# Recognition of an LprI Family Protein by a Nanobody

The target was a protein of the LprI family of lysozyme inhibitors from Burkholderia, possibly a single domain of it. Its binding site was almost entirely helical, with hydrophobic side chains lying among charged ones.

Target sequence: MEAVRRCVLDQQLQQIDSAYRSLARKLRQRNPDAAAQLAKSQTGWAGFAGDTCDYVKTTNPQQMIPSDAWLNCWVDFSRARGRILKKWEAQLTQPN

Starting nanobody: EVQLVESGGGLVQAGGSLRLSCVASGITISNRYMAWYRQPPGNERDWVATIYDDSTNYADSVKGRFTVSRDNAKNTLYLQMNSLEPEDTATYYCWDMRDYIWGQGTLVTVSS

Co-folded model of the target and the binder:
Amino acid sequence: MEAVRRCVLDQQLQQIDSAYRSLARKLRQRNPDAAAQLAKSQTGWAGFAGDTCDYVKTTNPQQMIPSDAWLNCWVDFSRARGRILKKWEAQLTQPN
Amino acid sequence: EVQLVESGGGLVQAGGSLRLSCVASGITISNRYMAWYRQPPGNERDWVATIYDDSTNYADSVKGRFTVSRDNAKNTLYLQMNSLEPEDTATYYCWDMRDYIWGQGTLVTVSS
């Protein structure tokens, strides 16, 4: 169970890194201030996810193995972050 | 402030070995989810290996040749690279998930 959750998290984090770098590259070319804001957003996201998942591990409301609760929490945050980064990049390259 | 500094890169012949180090400051690395990535010249950054507590995972291309480990007393993450091939040529980066911090990288060149 942990090995499966670990593999899922590894994959999601790789997808976030790819999506983040692609968006950041396009922003640097168009608006360096926005690229700096994105960098702050990424660090802020990781800090928020980390604090939240530490809280979930501690409180363990579903009474899981604590490391599994922590991994599930990070997987959920990572999937959501990956989706929003991809959405922002698509919006950057599409007419409104 | 949180910092990761890689070292140990250099020029090595195919078949050789290197050990990379990633020294952390501003955080304690024990039990953290950390990874090694690499960026071949002219290419995108690729995942290499991950460690969380004592659990490790590797990209298929390095499995059996590379080993990630950490020394909590030295606050240092290691990547032992054996049986090196020219395709392993890249800048190697360490990464910390919790703070989303990348090191500056260390260049590994594997010659034929």
């Amino acid at each position: 169970m942990e090995a499966v959750r670990r593999c899922v998290l590894d994959q999601q984090l790789q997808q976030i890194d790819s999506a983040y770098r692609s968006l950041a590259r396009k922003l640097r070319q168009r608006n360096p201030d926005a690229a700096a804001q994105l960098a702050k957003s990424q660090t802020g996201w990781a800090g928020f996810a980390g604090d939240t998942c530490d809280y979930v591990k501690t409180t363990n409301p579903q009474q899981m193995i604590p490391s599994d609760a922590w991994l599930n929490c990070w997987v959920d945050f990572s999937r959501a972050r990956g989706r929003i980064l991809k959405k922002w990049e698509a919006q950057l390259t599409q007419p409104n | 402030e949180v910092q990761l500094v890689e070292s140990g890169g250099g020029l090595v012949q195919a078949g050789g070995s290197l050990r990379l180090s990633c020294v952390a400051s501003g955080i304690t690395i024990s039990n953290r989810y950390m990874a090694w990535y690499r960026q071949p010249p002219g290419n995108e950054r690729d995942w290499v290996a991950t460690i969380y507590d004592d659990s490790t995972n590797y990209a298929d291309s390095v499995k059996g040749r590379f080993t990630v480990s950490r020394d909590n007393a030295k606050n240092t993450l290691y990547l032992q690279m054996n049986s090196l091939e020219p395709e392993d040529t890249a800048t190697y980066y360490c990464w910390d998930m919790r703070d989303y911090i990348w090191g500056q990288g260390t260049l590994v060149t594997v010659s034929s």

Residues are numbered sequentially along each chain, rather than by an antibody scheme. All structures and binding effects described here were computed, and none was measured.

At the start, the nanobody's CDR1 and CDR2 loops faced the target around Arg6, Asp10 and Trp70. CDR3 stretched from target Leu13 to Gln42, Asp51 and Asp54, while framework residues met target Gln14, Asp17, Arg21 and Arg25. Each trial altered the working design, the best one up to that point, and was compared with it.

## Trial 1: Y100W

Binding with Y100W was predicted to improve greatly. In CDR3, Tyr100 had hydrogen-bonded to target Gln42 and rested against Gln42, Trp45 and Ala46. Tryptophan gave up the hydrogen bond but kept the packing and extended it to target Leu13, Ile16 and Thr43. Its broader ring probably covered this largely nonpolar patch more completely. Trp100 entered the working design.

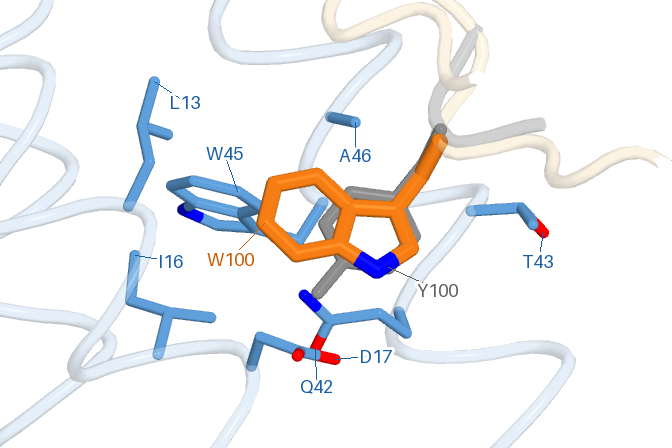
Y100W beside target Leu13, Ile16, Gln42 and Trp45, with the old side chain gray, the new one orange and target residues blue. Throughout, dashed lines are the polar contacts of just the one model drawn; the text counts only contacts that most of the models share.

## Trial 2: Y33I and Y52L

The variant with Y33I and Y52L showed much poorer predicted binding. Tyr33 in CDR1 had lain against target Leu9, Leu13 and Trp70 and hydrogen-bonded to Asp10, while Tyr52 in CDR2 had touched Trp70. With both rings replaced, the nanobody could not be placed reliably, so the new contacts were unknown. Neither substitution was kept.

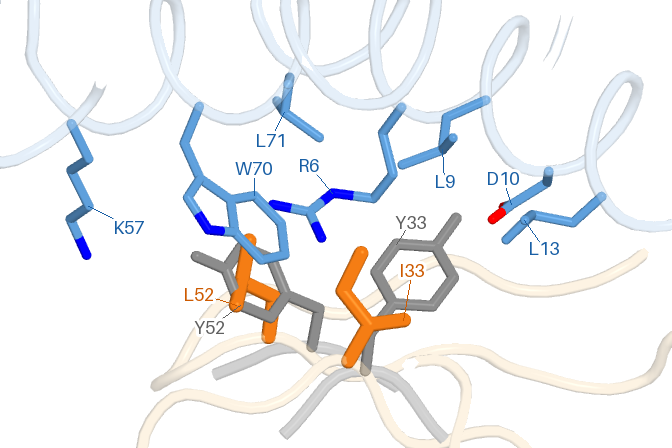
Y33I and Y52L near target Leu9, Asp10, Leu13 and Trp70.

## Trial 3: Y33V and S55N

When it came to Y33V and S55N, modelled binding got much worse. Val33 still reached target Trp70, but lost the tyrosine's packing on Leu9 and Leu13 and its hydrogen bond to Asp10. In CDR2, Asn55 touched target Arg6, as serine had, and hydrogen-bonded to it. The shortened side chain at 33 was the likelier cause, though the pair was discarded without being separated.

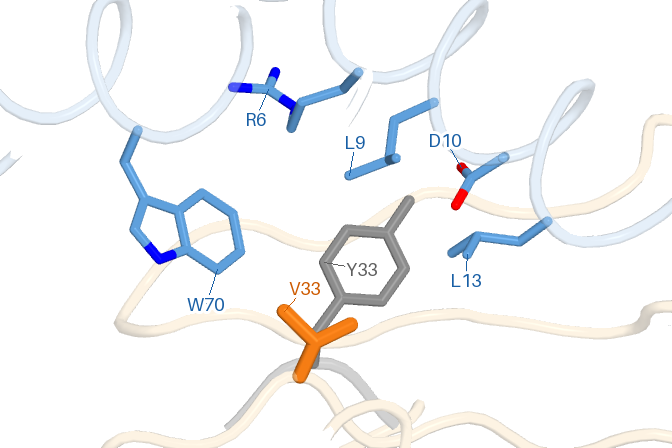
Y33V near target Leu9, Asp10, Leu13 and Trp70.

## Trial 4: Y52V

Our model suggested that Y52V enhanced recognition of the target. Tyrosine had packed only against target Trp70, whereas valine also met Met1 and Arg6. Binder Thr50 gained a hydrogen bond to Arg6, although binder Tyr33 and Tyr37 lost contact with target Trp70 and Gln14, respectively. The compact side chain may have let CDR2 settle more snugly. Val52 joined Trp100 in the working design.

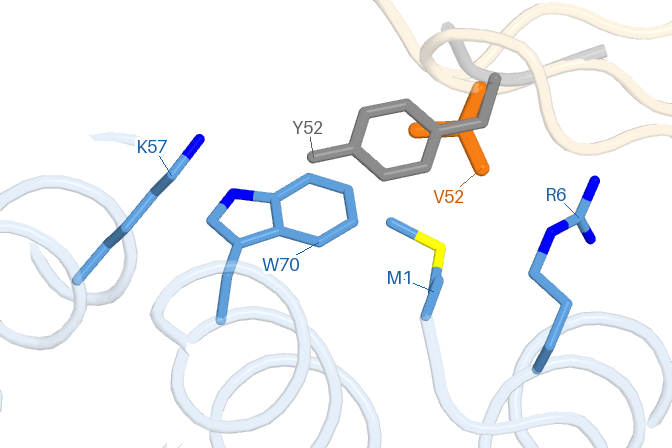
Y52V among target Met1, Arg6 and Trp70.

## Trial 5: W100L

Binding with W100L was predicted to worsen sharply. The tryptophan had spanned target Leu13, Ile16, Gln42, Trp45 and Ala46, and with leucine no dependable arrangement of the complex emerged. Hydrophobic character alone was apparently no replacement for a wide, flat ring. Trp100 stayed.

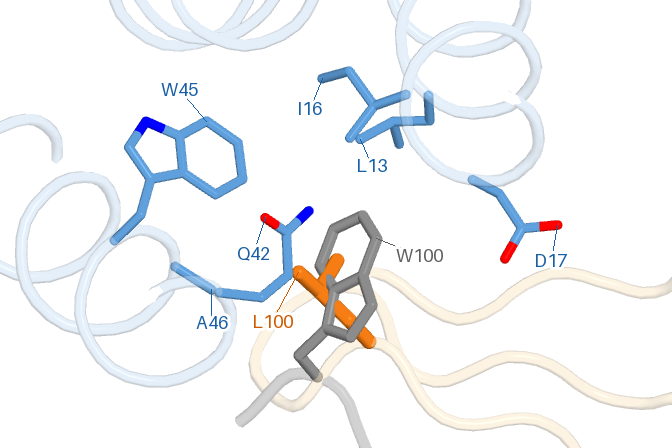
W100L near target Leu13, Ile16, Gln42, Trp45 and Ala46.

## Trial 6: V52I and T56S

The variant with V52I and T56S showed poorer computed binding. Ile52 kept valine's contacts with target Arg6 and Trp70 but lost Met1. Binder Tyr33 gained a hydrogen bond to the backbone of target Asp10, while binder Thr50 lost its bond to Arg6. Position 56 only grazed Arg6 in either form, so the extra bulk at 52 was the more plausible cause. Both were dropped.

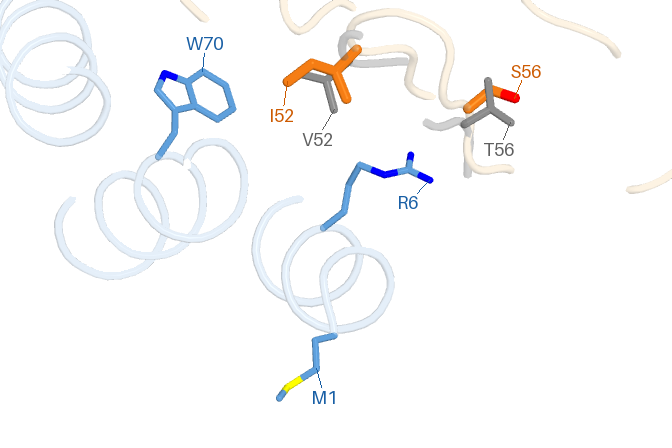
V52I and T56S near target Met1, Arg6 and Trp70.

## Trial 7: N57Q and R98Y

With N57Q and R98Y, predicted binding to the target got much worse. In CDR2, the longer Gln57 stayed against target Arg6 but lost asparagine's hydrogen bond to Asp10. In CDR3, Arg98 had formed salt bridges with target Asp51 and Asp54. Tyr98 instead hydrogen-bonded to Asp54, Trp70 and the Gly47 backbone and added packing on Asp54, Trp70 and Trp74. These gains seemingly could not offset the lost charge pairing, the lost Asp10 bond, or both. The working design was unchanged.

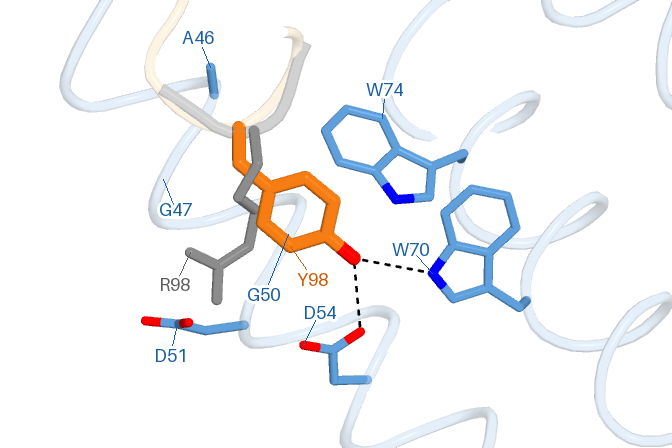
R98Y near target Asp51, Asp54, Trp70 and Trp74.

## Trial 8: N57E and R98K

The model suggested that N57E with R98K strongly hindered recognition. Lys98 preserved the salt bridges to target Asp51 and Asp54 and added a backbone hydrogen bond with Gly47. Glu57 lost the bond to target Asp10, and binder Thr50 lost its bonds to Arg6 and Asp10. Placing a carboxylate near Asp10 may have disrupted this polar network. The pair was set aside.

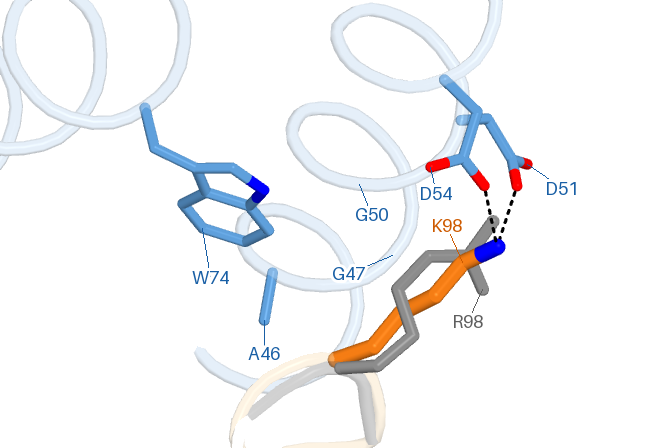
R98K near target Gly47, Asp51 and Asp54.

## Trial 9: T50M

Binding with T50M was expected to worsen greatly. Thr50 in CDR2 had hydrogen-bonded to target Arg6 and Asp10, but methionine, which has no hydroxyl, scarcely reached either. Farther away, framework Glu44 and Arg45 lost their salt bridges to target Arg21 and Asp17, respectively, suggesting that the whole nanobody had shifted. Thr50 was retained.

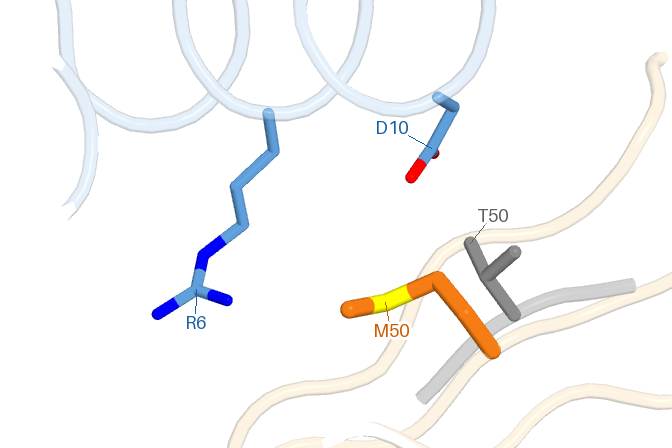
T50M beside target Arg6 and Asp10.

## Trial 10: Y33L

The Y33L variant showed far poorer predicted binding. Leucine touched target Leu13 and Trp70 but lost Leu9 and the hydrogen bond to Asp10, and binder Thr50 released Arg6. This lone substitution showed that replacing Tyr33 was costly in itself, probably because tyrosine offered both a ring for the nonpolar residues and a hydroxyl for the aspartate. Tyr33 remained.

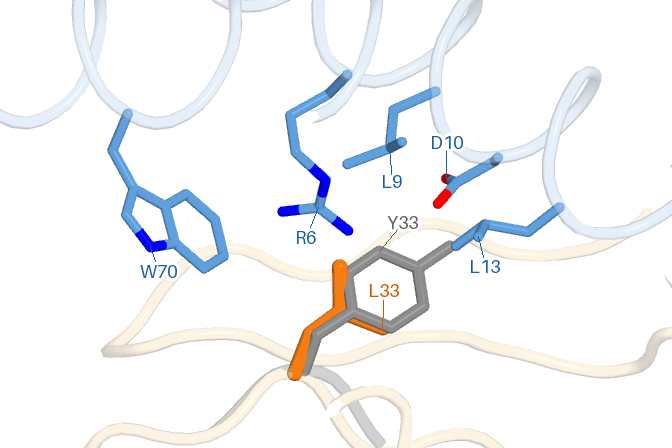
Y33L near target Leu9, Asp10, Leu13 and Trp70.

## Trial 11: T50M and M97I

When T50M was combined with M97I, computed binding got much worse. Thr50 had bonded to target Arg6 and Asp10, and Met97 in CDR3 had nestled against target Leu13, Trp70 and Trp74. The position of the variant on the target was too uncertain to assign contacts. Since T50M had been damaging alone, little could be inferred about Ile97. Neither was adopted.

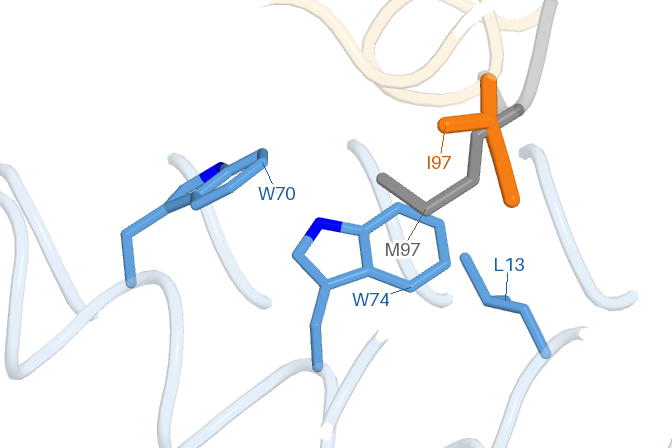
M97I near target Leu13, Trp70 and Trp74.

## Trial 12: S55Y and D99N

Our model indicated that S55Y with D99N hindered recognition. Ser55 had engaged target Arg6 through backbone and side-chain hydrogen bonds. Tyrosine merely leaned on Arg6, and binder Thr50 also lost its bond there. Position 99 in CDR3 only brushed target Thr43 before and after, so the looser hold on Arg6 was the likelier explanation. Both were rejected.

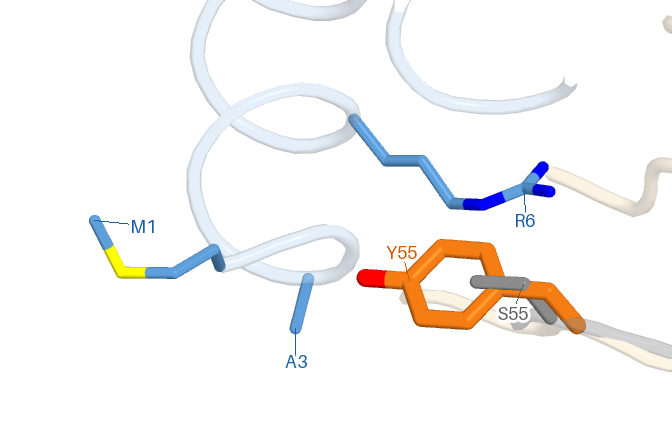
S55Y near target Met1, Ala3 and Arg6.

## Trial 13: I51F and D53E

Binding with I51F and D53E was predicted to worsen. In CDR2, Ile51 and Asp53 had made only glancing contact with target Arg6 and Met1, respectively. Phe51 made no stable contact, while Glu53 formed a salt bridge with target Lys57 but approached the like charge of Glu2. Binder Thr50 and Ser55 lost their hydrogen bonds to Arg6, perhaps because the loop had moved. The pair was not carried forward.

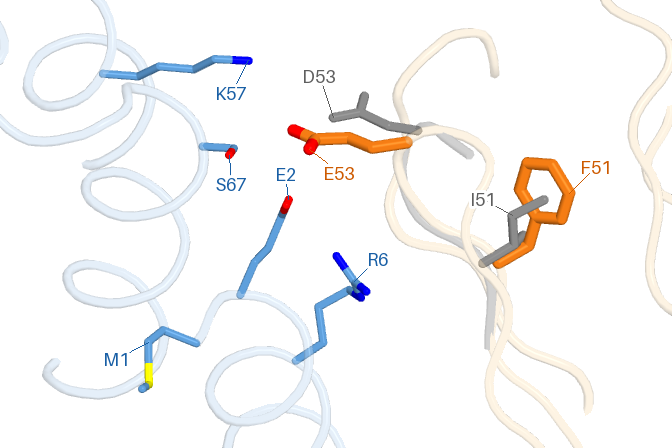
I51F and D53E near target Met1, Glu2, Arg6 and Lys57.

## Trial 14: M97L and R98K

The variant with M97L and R98K showed better predicted binding. Leu97 kept methionine's packing on target Leu13 and Trp74 but left Trp70, which binder Tyr33 now touched. Binder Trp100 exchanged contact with target Leu13 for Asp17. Lys98 maintained the salt bridges to target Asp51 and Asp54, packed against Asp51 and gained a backbone hydrogen bond with Gly47.

Credit could not be divided between the substitutions, but the result pointed to Glu57 as the main liability in trial 8. Leu97 and Lys98 both entered the working design.

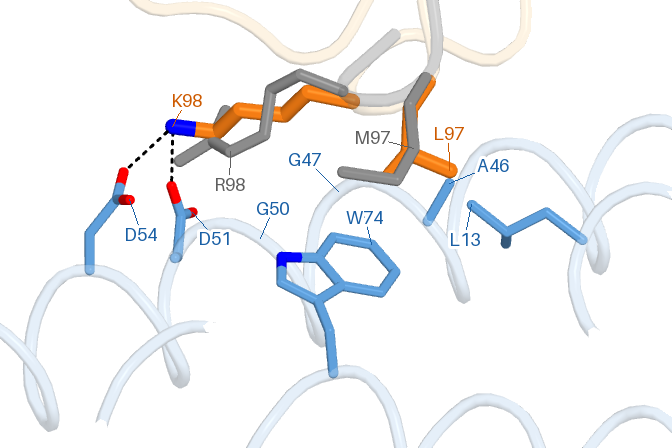
M97L and R98K near target Leu13, Gly47, Asp51, Asp54 and Trp74.

## Trial 15: D99L

In the case of D99L, modelled binding stayed about where it was. Aspartate and leucine alike only skimmed target Thr43, which probably explained why so large a change in chemistry mattered so little. The working design kept Asp99.

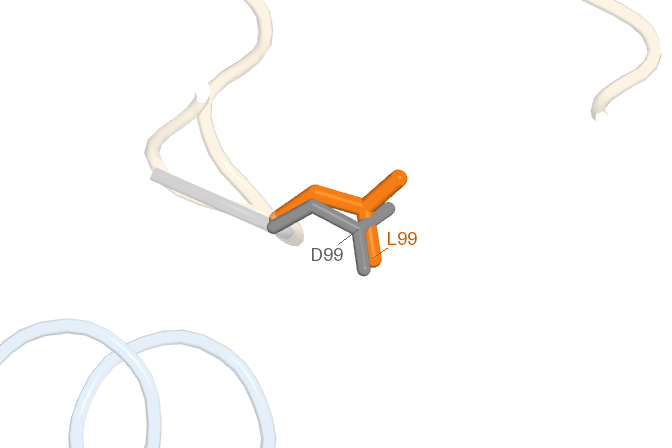
D99L, with no target residue close enough to be drawn.

## Trial 16: Y33R and T56E

The model suggested that Y33R with T56E severely hindered recognition. Arg33 formed a salt bridge with target Asp10 and touched Trp70, but abandoned Leu9 and Leu13. Glu56 lost threonine's faint contact with target Arg6, and binder Thr50 no longer bonded to that residue. Although the substitutions were not separated, the outcome fitted a need for nonpolar packing as well as polar bonding at 33. Neither was kept.

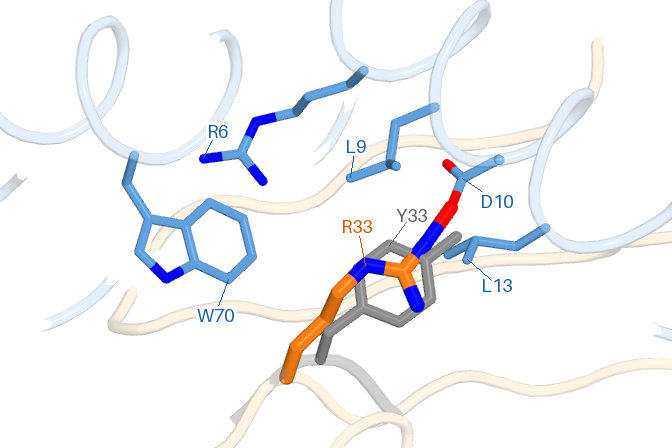
Y33R near target Leu9, Asp10, Leu13 and Trp70.

## Trial 17: I51S

Binding with I51S was predicted to hold roughly steady. Serine, like isoleucine, lay at the very edge of contact with target Arg6, so this side chain appeared to contribute little directly. Ile51 was left in place.

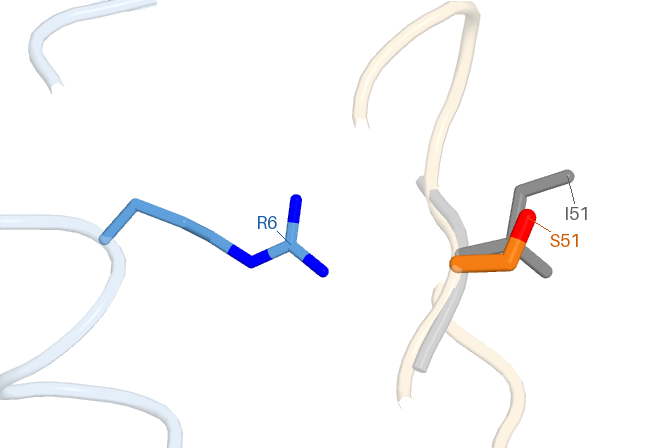
I51S near target Arg6.

## Trial 18: T50V

The T50V variant showed much poorer computed binding. Valine is close to threonine in shape but has a methyl in place of the hydroxyl. It lost the hydrogen bonds to target Arg6 and Asp10 and kept only marginal contact with Asp10. Together with T50M, this implied that the hydroxyl mattered, beyond small size alone. Thr50 stayed.

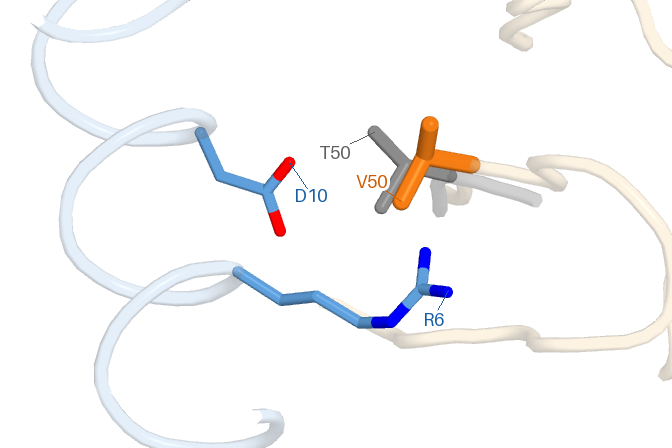
T50V beside target Arg6 and Asp10.

## Trial 19: W100Q

When it came to W100Q, predicted binding got worse. Glutamine still touched target Gln42 and Ala46 but lost Ile16, Asp17 and Trp45, and binder Trp95 came away from target Leu13. Reduced surface coverage was again the probable cause, though the contacts did not explain why the penalty was milder than with leucine. Trp100 was retained.

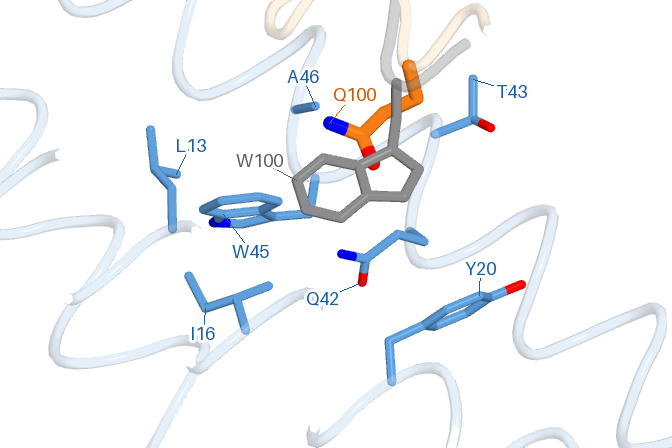
W100Q near target Ile16, Gln42, Trp45 and Ala46.

## The final design

The best design overall came from trial 14 and carried Y52V, M97L, R98K and Y100W. Its interface was modelled with confidence, and it was predicted to bind far better than the starting nanobody.

Final sequence: EVQLVESGGGLVQAGGSLRLSCVASGITISNRYMAWYRQPPGNERDWVATIVDDSTNYADSVKGRFTVSRDNAKNTLYLQMNSLEPEDTATYYCWDLKDWIWGQGTLVTVSS

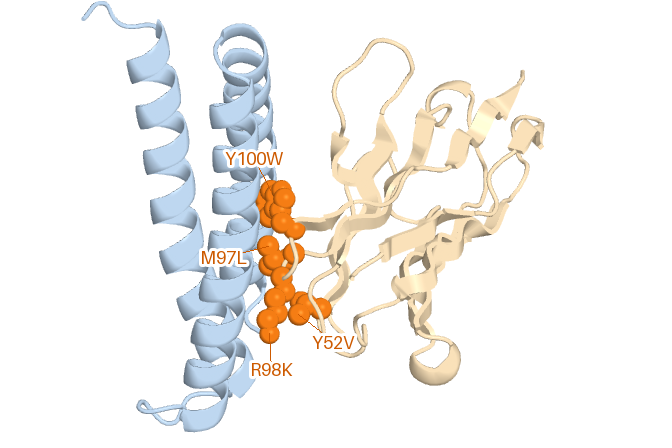
The final complex, with the target pale blue, the nanobody pale orange and the side chains that differ from the start shown as orange spheres.

## What the target wants from a binder

In CDR3, the predictions favored tryptophan at 100, spread over target Ile16, Gln42, Trp45 and Ala46. They also favored leucine at 97, against target Leu13 and Trp74, together with lysine at 98, whose positive charge complemented target Asp51 and Asp54.

Around target Arg6 and Asp10, they favored a close-fitting polar network: tyrosine at 33 to combine packing with a hydrogen bond, threonine at 50 for its hydroxyl, and a compact valine at 52. Ser55 and Asn57 completed this network, although neither was varied alone. Framework Glu44, Arg45, Trp47 and Trp102, along with Trp95 in CDR3, also contacted the target but went untested. Positions 51 and 99 each tolerated a very different side chain without predicted gain.

The predictions argued against shrinking the side chain at 100, removing the hydroxyl at 50 or replacing Tyr33. Less directly, they disfavored added bulk in CDR2 and an acidic residue near target Asp10. New salt bridges or extra packing generally brought no predicted benefit when hydrogen bonds to target Arg6 or Asp10 were lost along the way.